Design review of a minibinder against NEDD8

Target, the ubiquitin-like protein NEDD8: ILVYLKTTLTGKEIEIDIEPTDKVERIKERVEEKEGIPPQQQRLIYSGKQMNDEKTAADYKILGGSVLHLVLALRGGDGLRQ

Starting binder, 76 residues: SLRLEIKNQIKSYRKVAEHYGSDESKGALERFLRDLERDAFRRAKNISESDEQAVADFGDDLFDRFMDFIAKNLKQ

This is the structural model for those sequences.
């Protein structure tokens, strides 16, 4: 299925082909392939909620034509620091 | 600079919130974002930019506060 990701700083829109069974972490990998942004810097938002890496597109009820938003983490936030 | 990064974060938050906002929620959104930015600048004065953990924790806090605002005030 095709989904659209809007980058929030530049306003760029990206098409990503995913399967309902794909984990969010896989979606972030596809974004990295296209935009060069490491997954650990990516915050994906759908339907007013931040998406968790271990859940799937189906868990969020993402359908063809769904729009996701990308917000970049401030210096690798979201617990990437150990 | 951390100040510039904060400005960019607020800009990104505004773009997300515009997707969910209405004419009725626009004032509350702008006030929230202005207050968040002002508070963030105040807190940033006490953060060493070389302390990567402190900067990351600060950024996580800003994002968490924004997502909470969305959940409570701006729903589709």
């Amino acid at each position: 299925i095709l989904v659209y990701l809007k980058t929030t700083l530049t306003g760029k829109e990206i098409e990503i082909d995913i399967e309902p069974t794909d984990k969010v972490e896989r979606i972030k990998e596809r974004v990295e392939e296209k935009e060069g942004i490491p997954p650990q810097q990516q915050r994906l938002i759908y339907s007013g909620k931040q998406m968790n890496d271990e859940k799937t597109a189906a868990d969020y009820k993402i359908l063809g034509g769904s729009v996701l938003h990308l917000v970049l983490a401030l210096r690798g936030g979201d617990g990437l620091r150990q | 600079s951390l100040r510039l990064e904060i400005k960019n974060q607020i800009k990104s938050y505004r773009k997300v919130a515009e997707h969910y906002g209405s004419d009725e929620s626009k004032g509350a959104l702008e006030r929230f974002l202005r207050d968040l930015e002002r508070d963030a600048f105040r807190r940033a004065k006490n953060i060493s930019e070389s302390d990567e953990q402190a900067v990351a924790d600060f950024g996580d806090d800003l994002f968490d506060r924004f997502m909470d605002f969305i959940a409570k005030n701006l729903k589709q």

The site lay on NEDD8's sheet, where I45, H69 and V71 formed a largely hydrophobic patch, bordered by the T8–L9 and S47–G48 loops and by R43, L74 and R75. The binder covered it with helices 1 and 3, placing V16 and F63 centrally and acidic residues against the arginines. All structures and outcomes here were computed, and none was tested experimentally. Each variant was compared with its parent, the best design up to that point.

The outcome of V16→I with F63→G was a large loss of predicted binding. The model could not place this variant reliably. In the parent, V16 had touched target I45 and H69, and F63 had spanned target R43, I45, Q50 and V71. Removing that ring probably hollowed out the interface, although the isoleucine may have contributed.

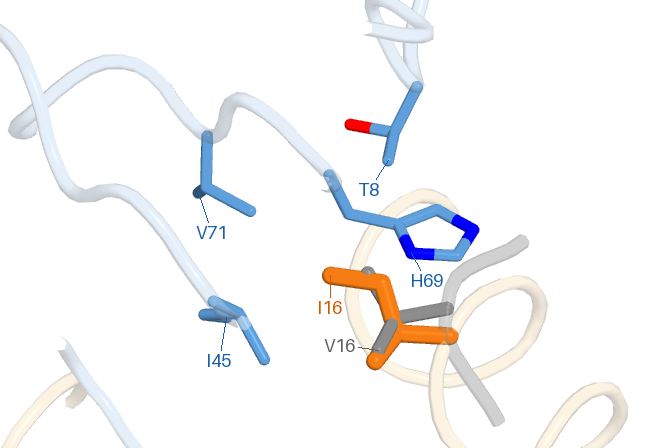
V16→I near target I45, H69 and V71, with the old side chain gray, the new one orange and target residues blue. Dashes in these pictures mark polar contacts in a single prediction; the text follows the consensus of the predictions, so the two can differ.

The binder bearing E5→D, S12→T, A56→S and I70→D was predicted to engage NEDD8 less tightly than the parent. D5 kept the salt bridge to target R75, but T12 traded serine's hydrogen bond to target T8 for packing. D70 only grazed target G48, and binder Y20 lost its hold on that glycine. Weaker anchoring on both loops was a plausible cause.

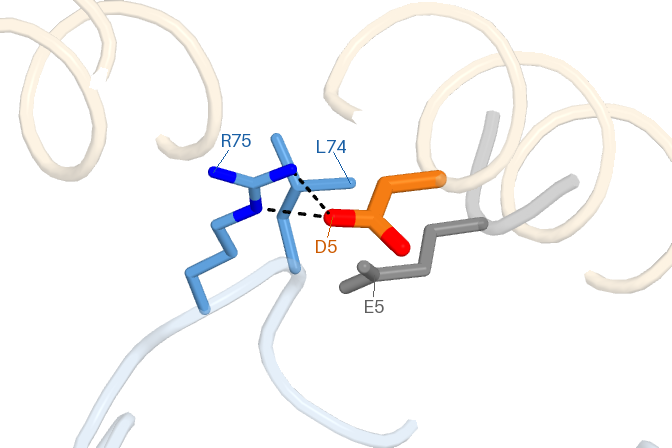
E5→D beside target L74 and R75.

With Y13→I, V16→M and Y20→H, modelled affinity was far lower, and no dependable complex emerged. Y13 had rested on target V71, V16 on the central patch, and Y20 had hydrogen-bonded to the backbone of target S47 and G48. With so much of helix 1's binding face altered, no single mutation could be blamed.

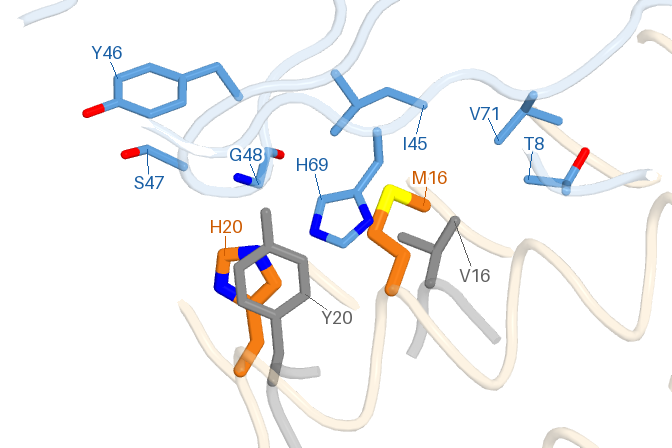
V16→M and Y20→H near target I45, S47, G48 and H69.

Together, H19→Y, V55→I and F58→L amounted to a predicted improvement. Y19 kept histidine's contact with target H69 and also reached V67. I55 stayed against target L74 and R75, L58 gave up its contact with target L74, and binder E52 gained a salt bridge to R75. The larger side chains at 19 and 55 may have covered the site's edges better. All three mutations were carried forward.

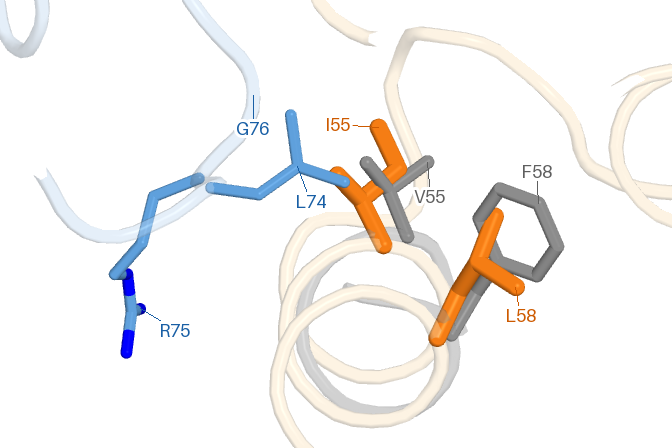
V55→I and F58→L beside target L74, R75 and G76.

The binder was next changed by Y13→F, G21→V, D51→N and I70→L, and predicted binding was enhanced. F13 lay on target V71 as tyrosine had, suggesting that the hydroxyl was dispensable. L70 settled against target G48, which isoleucine had only brushed in the parent. Loop positions 21 and 51 made no lasting contact with NEDD8. This variant became the parent.

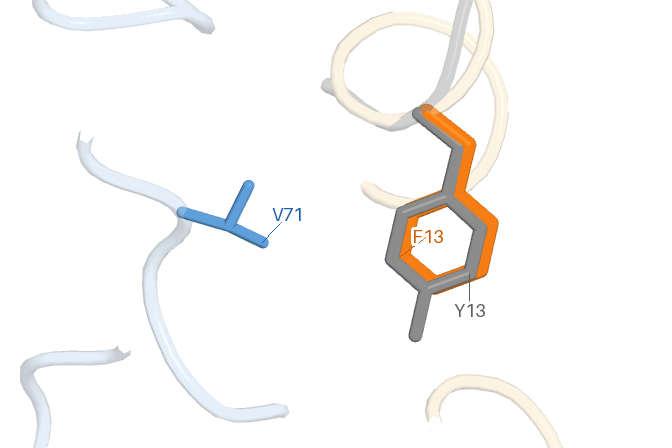
Y13→F beside target V71.

K7→R, K15→A, A17→G and A40→G brought a gain in computed binding and were retained. Only position 15 touched NEDD8, with alanine packing on target T8 as lysine had. Elsewhere, binder Q9, K11 and D60 picked up target L74, L9 and R81, respectively, while Y20 lost its hydrogen bond to target G48. The mutated residues' own contacts did not explain the gain.

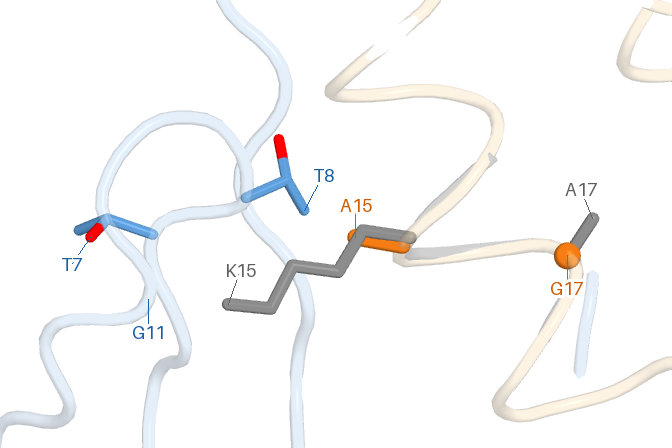
K15→A and A17→G near target T7, T8 and G11.

Carrying F13→Q, Y19→L and Q53→M, the binder was expected to hold NEDD8 far less tightly than the parent. Its placement was uncertain. Position 53 had been outside the interface, so suspicion fell on losing the rings that had covered target V71 and the V67–H69 edge.

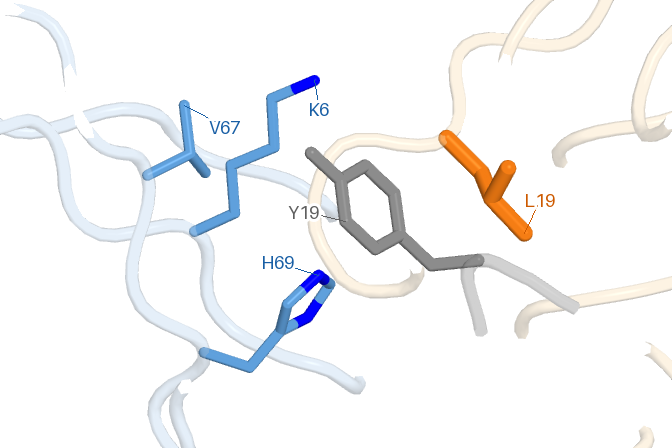
Y19→L near target K6, V67 and H69.

The V16→L, E52→D variant had higher predicted affinity than the parent. Valine had packed on target I45 and H69, whereas leucine extended to T8 and V71 as well, apparently filling the patch more completely. D52 formed a salt bridge to target R75, with which E52 no longer had steady contact. Binder Y20 regained its hydrogen bond to target G48, though F13 eased away from V71. Either mutation could have driven the gain, and both were kept.

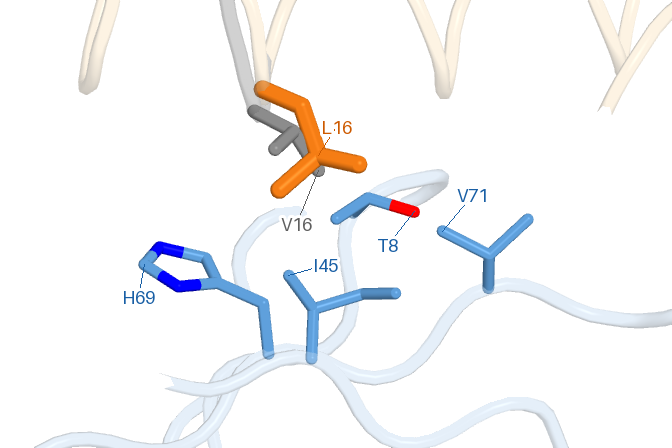
V16→L among target T8, I45, H69 and V71.

K11→R, Y20→E and binder L74→V were a major setback in the prediction. R11 scarcely reached target L9, where lysine had packed. E20 kept the hydrogen bond to target G48 but lost the one to S47, and binder L70 and V74 were no longer seated on G48. A charged side chain probably covered this loop less well than tyrosine's ring.

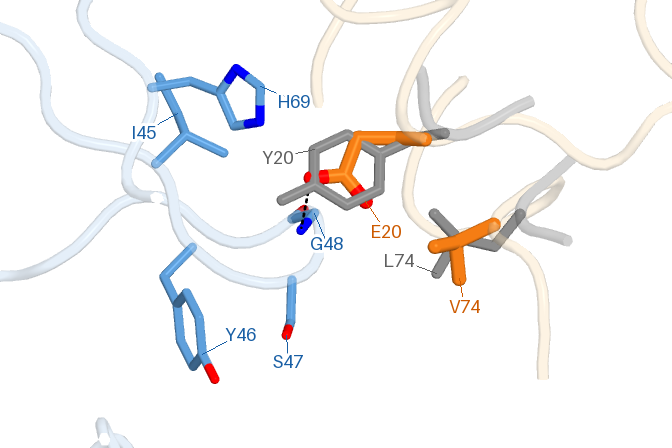
Y20→E and binder L74→V near target Y46, S47 and G48.

After S12→A, L16→V and I55→V, modelled binding was severely impaired. A12 had no hydroxyl to bond with target T8, and V16 shrank back to target I45 and H69. V55 kept isoleucine's partners, so the contacts pointed more toward the helix 1 mutations.

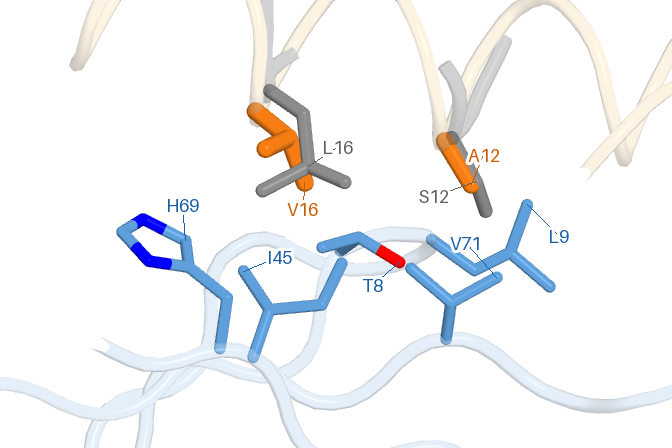
L16→V and S12→A near target T8, I45, H69 and V71.

The result of L16→N with F63→M was a steep loss of predicted binding. The polar asparagine only skimmed the patch leucine had filled, and M63 held target R43 and V71 but let go of I45 and Q50. The binder's S12 hydrogen bond and D60 salt bridge also vanished, suggesting that central packing supported the polar contacts around it.

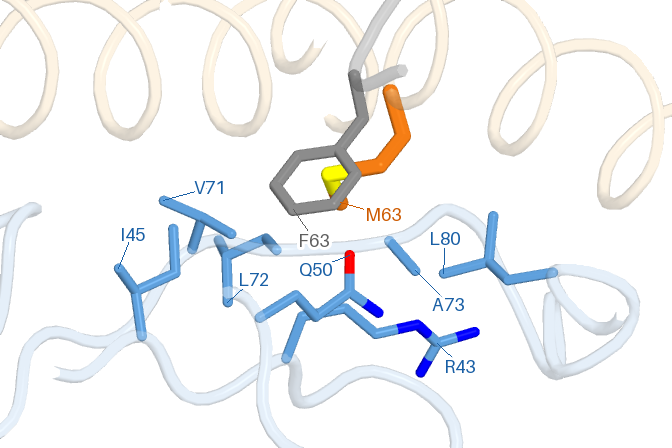
F63→M near target R43, I45, Q50 and V71.

With F13→K, Y19→A, G59→M and M67→S, the binder was modelled as engaging far less tightly than the parent. No trustworthy arrangement was found. The mutations removed bulk from target H69 at position 19 and from I45 and K49 at 67, put a charge near V71 at 13, and risked crowding R43 and L74 at 59. Any of these could have mattered.

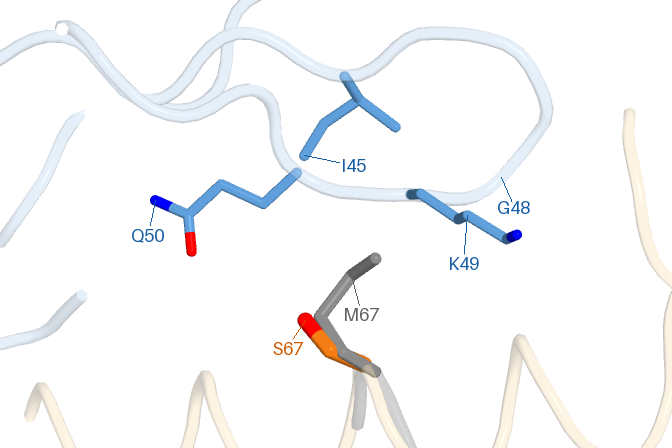
M67→S, laid onto the parent's pose, near target I45, G48, K49 and Q50.

For E5→D, A56→S and D60→Y, computed affinity was about the same as the parent's. D5 still paired with target R75, and S56 added a hydrogen bond to the backbone of target G79. Y60 packed on target R43 and R81, giving up the salt bridge to R43, while binder E49 replaced D52 as a charge partner for R75. Gains and losses may have cancelled, and the parent stayed.

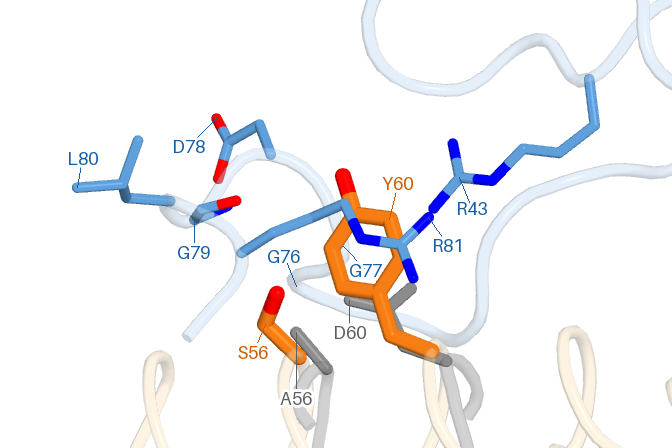
D60→Y and A56→S near target R43, G79 and R81.

The combination of E5→K, L16→A, Y20→L and I55→T was a large predicted setback. The binder shifted on NEDD8. A16 hardly touched the patch, and L20 left the target's S47–G48 loop for H69. T55 stayed on target L74 and R75, and K5 found backbone hydrogen bonds there, but the E5 and D52 salt bridges to R75 were gone. Both shape and charge matching seemed to have suffered.

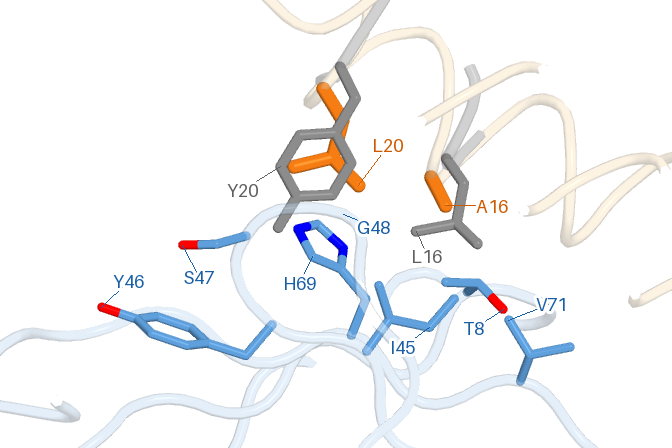
Y20→L and L16→A near target I45, S47, G48 and H69.

When the binder received F13→M, D64→A, M67→L and L70→I, predicted binding was badly impaired. M13 lost phenylalanine's faint contact with target V71, and A64 could not keep the salt bridge to target R81. L67 no longer packed on target I45 and K49, and I70 merely brushed G48. Branched side chains at 67 and 70 may have lacked the necessary reach.

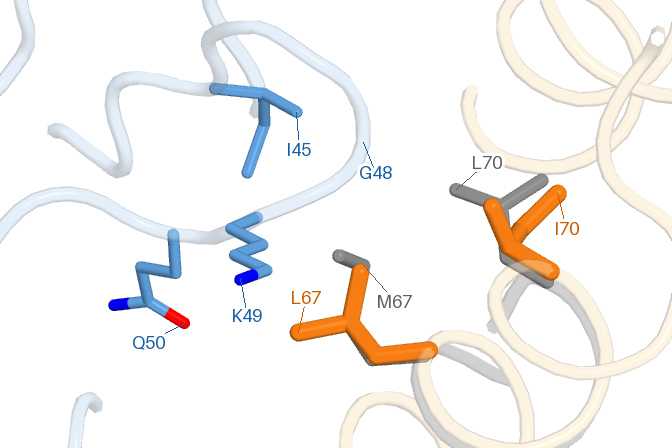
M67→L and L70→I near target I45, G48, K49 and Q50.

S12→A with D52→E produced a large loss of modelled binding. A12 still packed on target T8 but lacked the hydrogen bond, and the longer E52 lost the salt bridge to target R75 despite its unchanged charge. Precisely placed polar groups evidently mattered, although the two effects could not be separated.

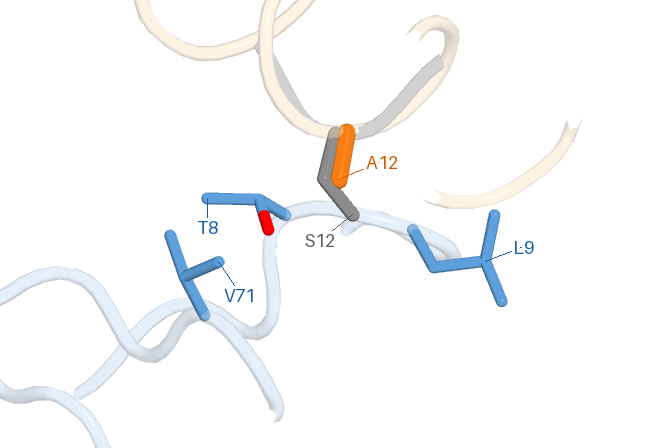
S12→A near target T8, L9 and V71.

The binder bearing N8→V, L16→I, F63→V and D64→E was predicted to engage far less tightly than the parent. V8 preserved contact with target L9, but I16 retained only target H69, V63 only R43, and E64 lost the salt bridge to R81. Side chains that branch next to the backbone probably could not reach across the central patch.

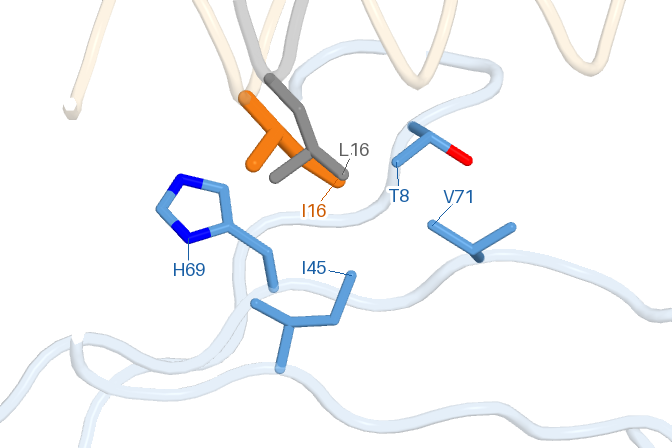
L16→I among target T8, I45, H69 and V71.

The best design overall was the V16→L, E52→D variant, which included the three earlier sets of accepted mutations. It had a confidently modelled interface and far better predicted binding than the starting binder.

Final binder: SLRLEIRNQIKSFRALGEYYVSDESKGALERFLRDLERDGFRRAKNISESNDQAIADLGDDLFDRFMDFLAKNLKQ

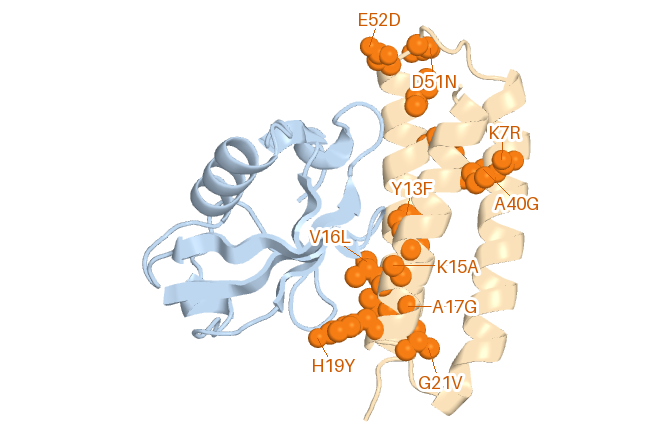
The final complex, with NEDD8 pale blue, the binder pale orange and side chains that differ from the start as orange spheres.

Because mutations always came in groups, the preference at any one position remained an inference. At the center, the predictions favored binder L16 and F63 over target I45 and V71, supported by M67. Around them, they favored serine at 12 to hydrogen-bond with target T8, tyrosine at 19 on H69, tyrosine at 20 and leucine at 70 on the S47–G48 loop, and isoleucine at 55 against target L74 and R75. An aromatic residue at 13 was present in every accepted design, despite its slight final contact. Facing the target's arginines, acids were favored at 5, 52 and 64, with aspartate at the latter two, while 60 accepted tyrosine in one variant. The changes to avoid, by these predictions, were smaller, polar or β-branched residues at the center, removal of the hydroxyl at 12 or the rings at 19 and 20, and a positive charge facing target R75.